The target was ribonuclease Z from Lutibacter sp., possibly a single domain of it.

Target sequence: MKITKTDNYLLIKPNGGSITEFVEKLIKEEKLIKENNLILDISEKFNTDFLNLNVFLPLNKQHKQNGTSFVIIFNNAFEEDLLDELDIVPTLTEAIDIIEMDNISRDLGF

Starting nanobody, numbered sequentially along the chain: QVQLVETGGGLVQPGGSLRLSCTASGFTLSGYMVTWYRQAPGKQRELVAVIFSGGRRKNYTDSVRGRFTISRDNTKNMVYLQMNSLKPEDTAVYYCNVPREGSWGQGTQVTVSS

Backbone model:
Amino acid sequence: MKITKTDNYLLIKPNGGSITEFVEKLIKEEKLIKENNLILDISEKFNTDFLNLNVFLPLNKQHKQNGTSFVIIFNNAFEEDLLDELDIVPTLTEAIDIIEMDNISRDLGF
Amino acid sequence: QVQLVETGGGLVQPGGSLRLSCTASGFTLSGYMVTWYRQAPGKQRELVAVIFSGGRRKNYTDSVRGRFTISRDNTKNMVYLQMNSLKPEDTAVYYCNVPREGSWGQGTQVTVSS
């Protein structure tokens, strides 16, 4: 997987294998990943209608408990409503918006 | 040089309406999340409304939900805050902000008084 570090988030892209293998690699990098806002861009590698995004729910819960953002870029996230617990957006710009909104909420004490 | 300018404030009676406008110069708003904040005298600045860069997602603080509507017109490079059913507690200076740019305007005064 390819990891791009910014001041505000890690951008992570899969570079091969299944979605399950991608989640396993994320879990192995737990110490690096848990302390950062994450944007997972899965649109290039897993662009199918039958992709099971439920595999991300445990990692999402860990990030919410840690006070960090966990956002997924997925091409078919237009009209949303895939999973209520996950922040799924179609573009990087919208993923950055989610992080900015989470930061504003944290600054206000929410 | 980036500038944000708020307009549309004024004096209005309780139950009245105002429409605030936020205009940007030096860049286009279409790719940015835009926020409205307000600050009453002696109080801390509070978030009022947010519109995301895609224009589809919006959020409001609870005290204005159902009364205020944030919107954008990318052809005019503007963001609006429509304020209906105004109450005396809405009295404040209103600011628009683009968090990614970090700039603030001078604000526009809204006064709701009988």
């Amino acid at each position: 997987m390819k990891i791009t570090k910014t001041d505000n988030y890690l951008l992570i892209k899969p570079n091969g294998g299944s979605i399950t293998e991608f989640v396993e690699k994320l879990i192995k990098e737990e110490k690096l990943i848990k302390e950062n806002n994450l944007i997972l861009d899965i649109s290039e590698k897993f662009n199918t209608d039958f992709l099971n995004l439920n595999v991300f729910l445990p990692l999402n819960k860990q990030h919410k408990q840690n006070g960090t953002s966990f956002v997924i870029i997925f091409n078919n996230a237009f009209e949303e409503d895939l999973l209520d617990e996950l922040d799924i957006v179609p573009t990087l710009t919208e993923a950055i918006d989610i992080i900015e909104m989470d930061n504003i909420s944290r600054d206000l004490g929410f | 040089q980036v500038q944000l300018v708020e307009t549309g404030g004024g004096l209005v009676q309780p139950g009245g309406s105002l429409r605030l406008s936020c205009t940007a110069s030096g860049f286009t708003l279409s790719g940015y999340m835009v926020t409205w904040y307000r600050q009453a005298p002696g109080k801390q600045r509070e978030l009022v409304a947010v519109i995301f860069s895609g224009g589809r997602r919006k959020n409001y603080t609870d005290s204005v939900r159902g009364r205020f509507t944030i919107s954008r017109d990318n052809t005019k490079n503007m963001v609006y805050l429509q304020m209906n059913s105004l109450k005396p507690e809405d009295t404040a200076v209103y600011y628009c902000n683009v968090p990614r740019e970090g700039s603030w305007g001078q604000g526009t005064q809204v006064t709701v008084s009988s």

Every structure and effect on binding described here was computed by a structure prediction model, so each is presumably a fair guess, but none was measured.

The first variant made two swaps in the nanobody's CDR2 loop, S53Y and R57Y, and predicted binding was weaker than for the starting design. S53 had hydrogen bonded to the target's D97 through both side chain and backbone, while R57 had bonded to the backbone of target I88. The variant could not be placed reliably, perhaps because two bulky rings could not reproduce those bonds. The starting design remained the template, the best design so far and the base for each new variant.

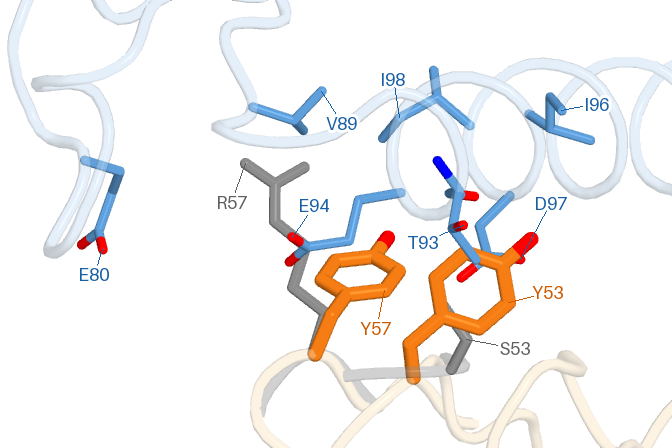
S53Y and R57Y laid onto the template's pose near target V89, E94 and D97, with old side chains gray, new ones orange and target residues blue. In every panel, a dashed line is a polar contact in that particular model; the text counts only contacts that most of the models share.

G31A in CDR1, together with S53D, also weakened predicted binding. G31 had only grazed the target's T93. The swap at 53 put a negative charge where serine had bonded to target D97, so repulsion is a plausible reason that no clear binding mode emerged.

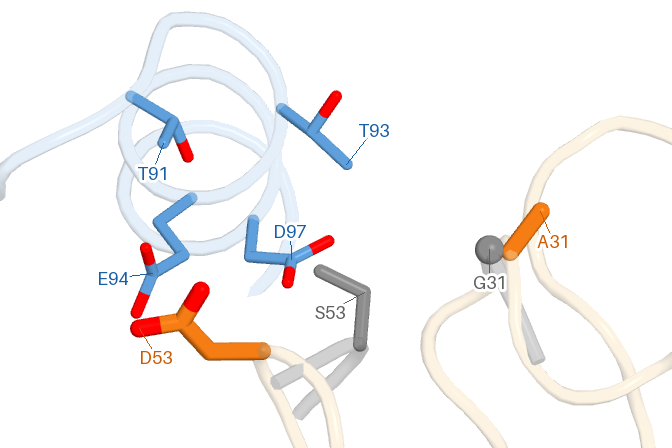
G31A and S53D on the template's pose, near target T93, E94 and D97.

Pairing F52M in CDR2 with R100T in CDR3 gave weaker predicted binding. The nanobody's F52 had rested against target D97, I98 and M101, and its R100 had formed a salt bridge with D97. Threonine is short and uncharged and cannot make that bridge. The complex became uncertain, though either swap could have been responsible.

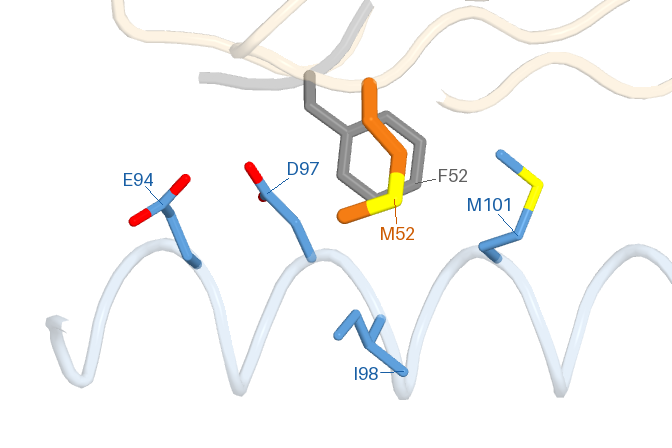
F52M beside target E94, D97, I98 and M101.

Predicted binding fell with G31Q and R57L. Leucine has no side-chain donor to replace the arginine's hydrogen bond to the target's I88 backbone, and glutamine added bulk where glycine had just brushed target T93. With no dependable structure for the variant, the lost bond is only a possible explanation.

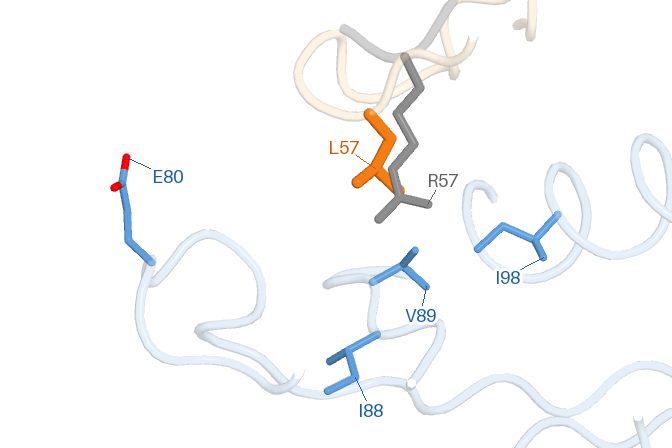
R57L with target E80, I88, V89 and I98.

Two neighboring CDR3 swaps, P99S and R100M, left predicted binding weaker. P99 had leaned on the target's I104, and serine offers less nonpolar surface and a more flexible backbone. Methionine keeps much of arginine's length but lacks the charge that paired with target D97. Either loss may explain why the model could not settle on a placement.

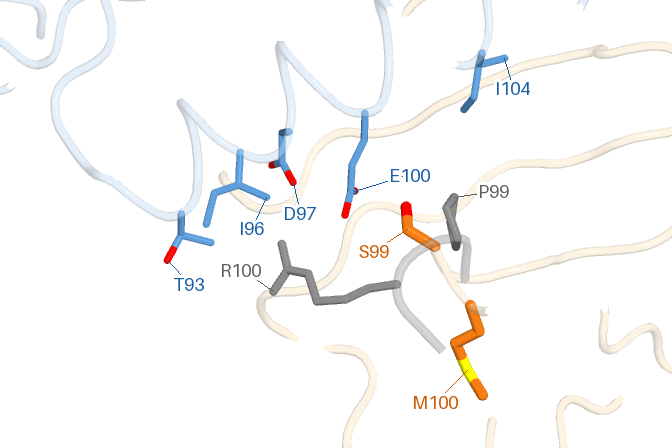
P99S and R100M on the template's pose, near target D97, E100 and I104.

With S53Q and N59D, both in CDR2, predicted binding again came out weaker, and the docking was unreliable. N59 had made only light contact with target M101. Glutamine can donate hydrogen bonds, but it is longer than serine and may have been unable to reach target D97 with the same geometry.

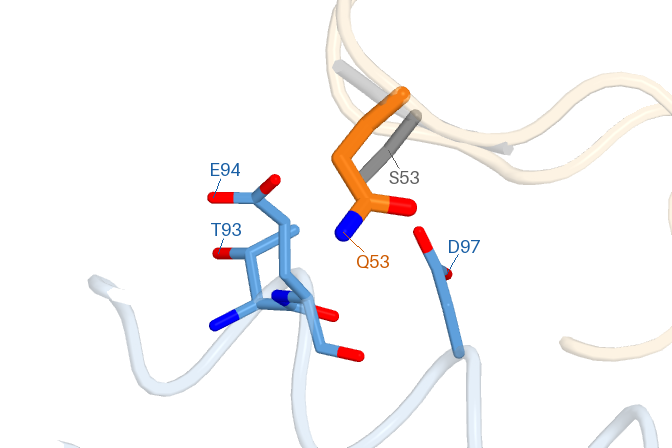
S53Q on the template's pose, near target T93, E94 and D97.

M33F in CDR1 and P99Y in CDR3 made for weaker predicted binding. M33 had lain across the target's D97, E100 and M101, with P99 against target I104. Two new rings along the same stretch of helix may have crowded each other, although the resulting structure was too uncertain to show it.

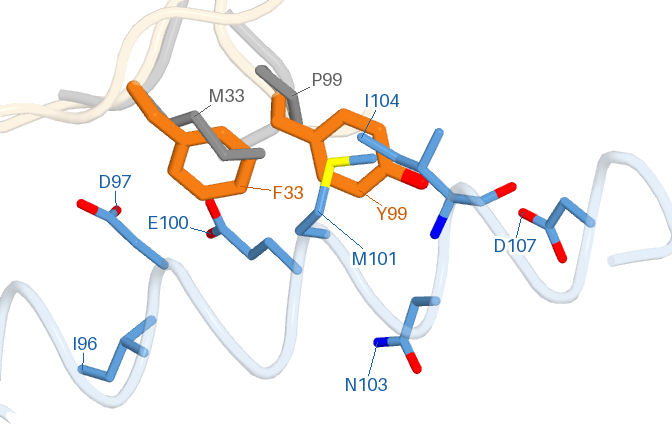
M33F and P99Y on the template's pose, near target D97, E100, M101 and I104.

A variant carrying T35A in CDR1 and R57Q was predicted to bind more weakly. T35 had no lasting contact with the target, so any effect there was probably indirect. Glutamine is shorter than arginine and neutral, and might have missed the backbone of target I88. No trustworthy complex was found.

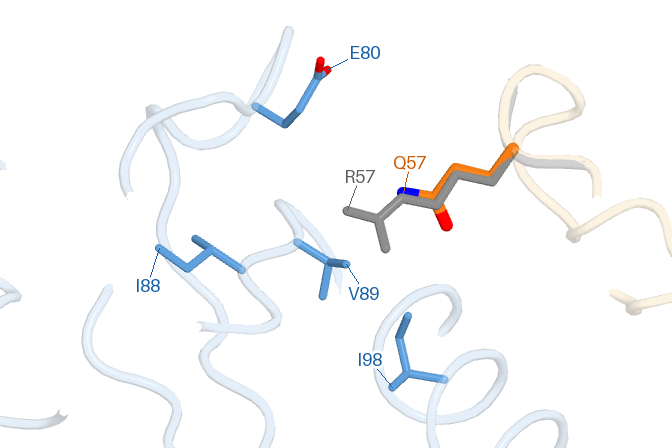
R57Q on the template's pose, near target E80, I88, V89 and I98.

Weaker predicted binding also followed V50F and S53K in CDR2. V50 had sat against the target's M101, where phenylalanine would need much more room. Lysine might seem a natural partner for target D97, but its charge lies at the end of a long chain, whereas serine had bonded at close range. Poor fit at either position could account for the unresolved placement.

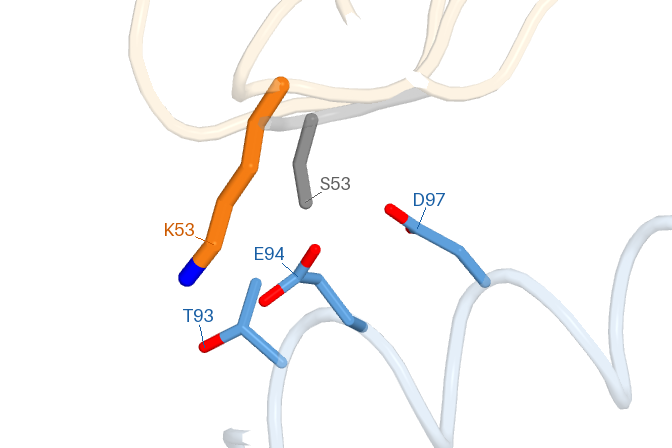
S53K on the template's pose, near target T93, E94 and D97.

Replacing two of the nanobody's arginines, through R57K and R100T, reduced predicted binding and left the complex ill defined. Lysine preserved the charge at 57, though not the broad, flat tip of the side chain that had bonded to target I88. Threonine again removed the salt bridge to target D97, so this was no clean test of lysine.

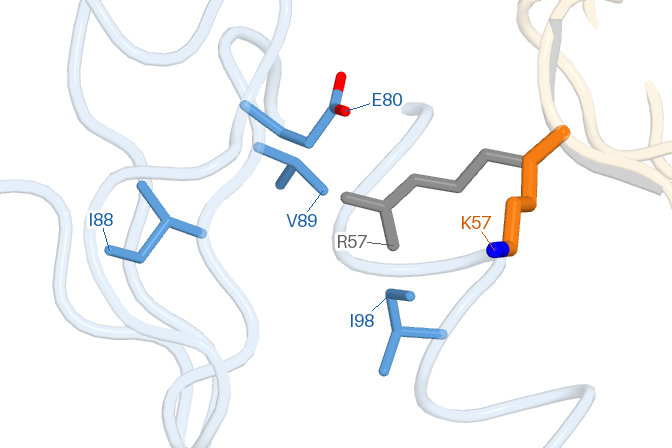
R57K on the template's pose, near target E80, I88, V89 and I98.

S53V combined with N59D was weaker in predicted binding too. Valine is fairly small, but it has no hydroxyl to offer the target's D97, and that may have mattered more than changing N59's glancing contact with target M101. The variant's position on the target remained in doubt.

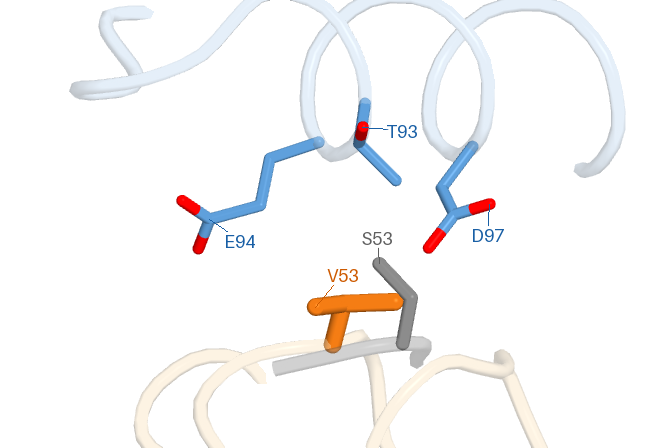
S53V beside target T93, E94 and D97.

For S53G with R100F, the prediction was weaker binding. Between them, these swaps removed both the serine hydroxyl and the arginine charge that had held the target's D97. Leaving that carboxylate without either side-chain partner is a likely reason the nanobody found no convincing fit.

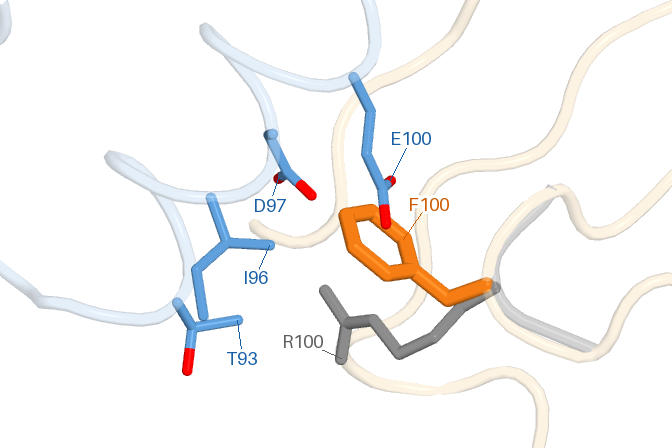
R100F on the template's pose, near target T93, I96, D97 and E100.

M33Y in CDR1 and F52T in CDR2 made predicted binding much stronger. Y33 kept methionine's contacts with the target's D97, E100 and M101, extended them to I104, and added a hydrogen bond to E100. Tyrosine suits such a mixed surface, with a ring for the nonpolar atoms and a hydroxyl for the acid. T52 gave up phenylalanine's contact with target I98, stayed against D97 and M101, and now met E94 and hydrogen bonded to it.

The rest of CDR2 joined in. The backbones of G54 and G55 bonded to target E94, and R56 came to rest on target L83. The smaller residue at 52 may have let the loop close around E94, but the two swaps arrived together and neither can take sole credit. This variant became the template.

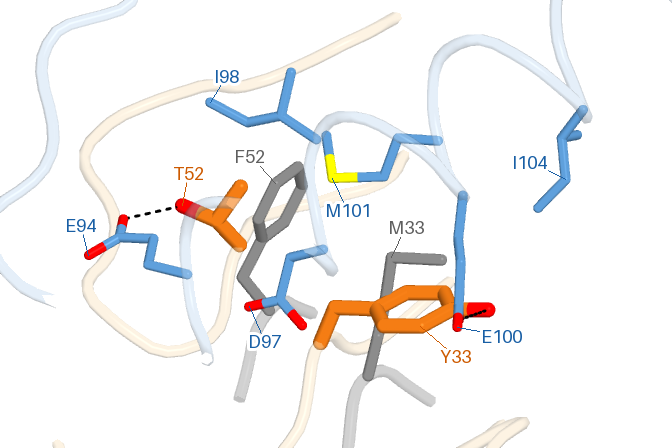
M33Y and F52T among target E94, D97, I98, E100, M101 and I104.

On the new template, Y33R and G54Q sharply weakened predicted binding, and the model lost a clear placement. Arginine could in principle pair with the nearby target acids, but it lacks the aromatic ring that had spread across target M101 and I104. Glutamine at 54 may also have disturbed the glycine backbone that bonded to target E94.

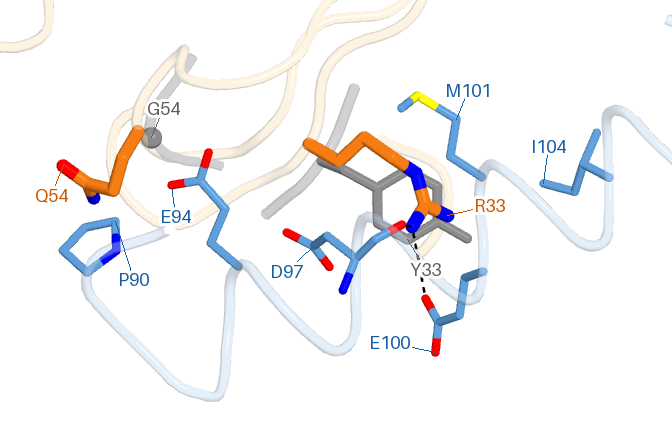
Y33R and G54Q near target E94, D97, E100, M101 and I104.

Predicted binding was far weaker with S53N and R100W. In this template, the nanobody's R100 formed salt bridges with both D97 and E100 of the target, and tryptophan could make neither. Asparagine, though polar, may also have been a poor stand-in for serine against D97. The variant had no well-defined bound structure.

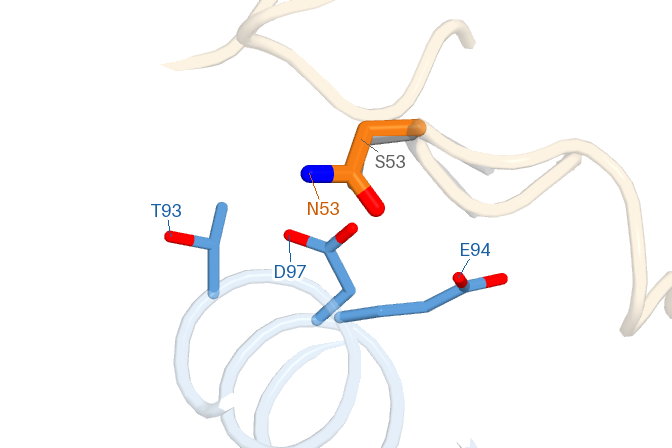
S53N on the template's pose, near target T93, E94 and D97.

The CDR1 pair G31L and Y33H brought a large drop in predicted binding. Histidine is aromatic and can hydrogen bond, but it is shorter than tyrosine and may not have spanned the target's E100 and I104 in the same way. Leucine added bulk where G31 had skimmed target T93. The docking was too doubtful to separate these possibilities.

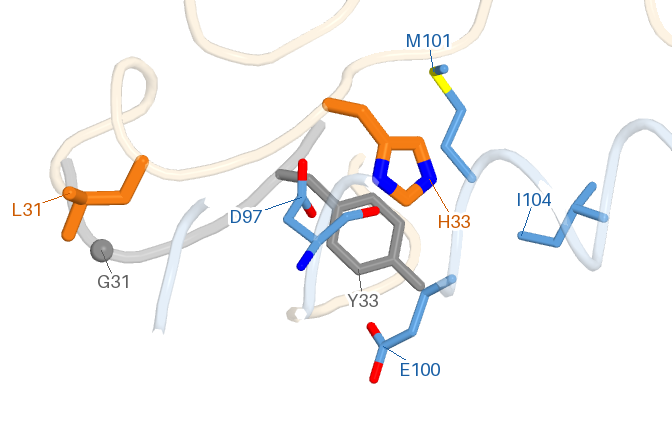
G31L and Y33H, shown with target D97, E100, M101 and I104.

With N59D in CDR2 and G102N in CDR3, predicted binding was stronger. The contacts do not explain why. The nanobody's D59 lost the hydrogen bond that N59 had made to target S105 in this template, and it sat close to the like charge of target D102. Nanobody position 102 had no persistent target contact before or after. N59D had also appeared in two weaker variants, both with swaps at S53, so its own effect remains unknown. Both swaps were carried into the new template.

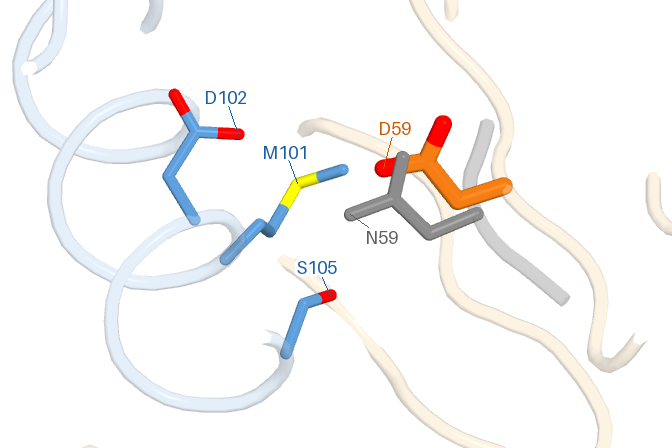
N59D near target M101, D102 and S105.

S53A and G54S, side by side in CDR2, left predicted binding much weaker. A53 lost both of serine's hydrogen bonds to the target's D97 and only brushed E94, while S54 lost glycine's faint contact with E94. The changes spread further: Y33 no longer lay against target E100 and I104, and T52 came away from D97. R56 gained contact with target L82 and a bond to the L83 backbone, and R57 met target M101, but these did not compensate. The pattern suggests that this small turn helped position the whole interface. The template was kept.

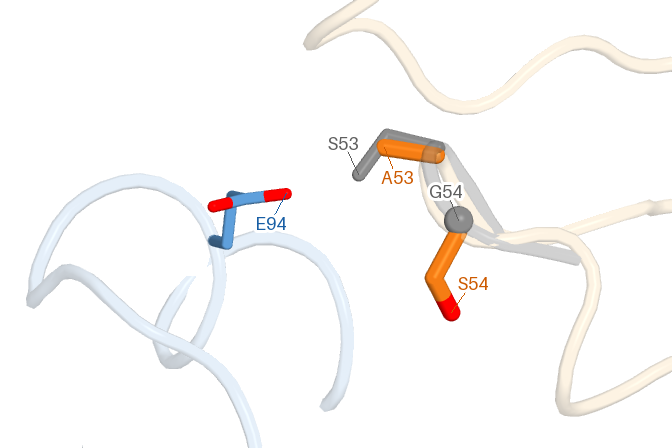
S53A and G54S near target E94, with the template laid onto the variant's pose.

The best design overall carried M33Y, F52T, N59D and G102N. Its predicted binding was far stronger than the starting nanobody's, and its interface was modelled with confidence.

Final sequence: QVQLVETGGGLVQPGGSLRLSCTASGFTLSGYYVTWYRQAPGKQRELVAVITSGGRRKDYTDSVRGRFTISRDNTKNMVYLQMNSLKPEDTAVYYCNVPRENSWGQGTQVTVSS

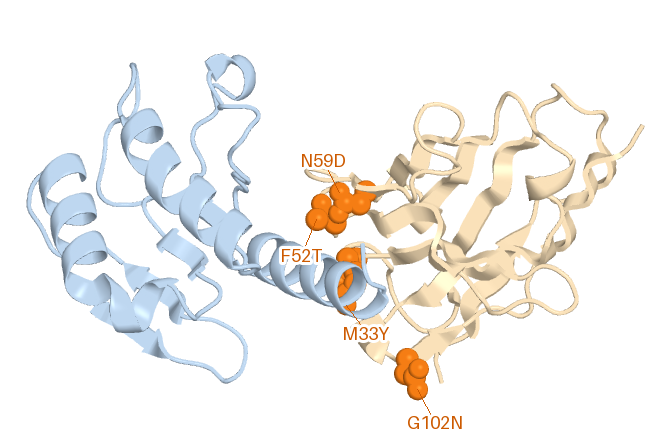
The final complex, with the target pale blue, the nanobody pale orange and the side chains that differ from the start as orange spheres.

The predictions favor a binder that pairs up the acids of the target's helix, E94, D97 and E100, while covering the nonpolar residues beside them. On the nanobody, that meant a small hydroxyl-bearing serine at 53 for D97, and arginine at 100 bridging D97 and E100. Tyrosine at 33 bonded to target E100 and covered M101 and I104. A compact threonine at 52 shared target E94 with the backbones of G55 and R56.

Around this core, the modelled interface used nonpolar V50 against target M101 and framework L47 against target L108. Long, positive side chains suited the adjoining surface: the nanobody's R56 bonded to the target's I88 backbone and lay against V89, while R57 touched I98 and formed salt bridges with target D87 and D102.

The predictions argue against replacing the nanobody's S53, R57 or R100, exchanging Y33 for arginine or histidine, or adding side chains at G31 and G54. They also give no support to replacing P99. Every variant held two swaps, so these preferences are inferred from pairs, with the most consistent evidence favoring S53 and R100 as partners for the target's D97.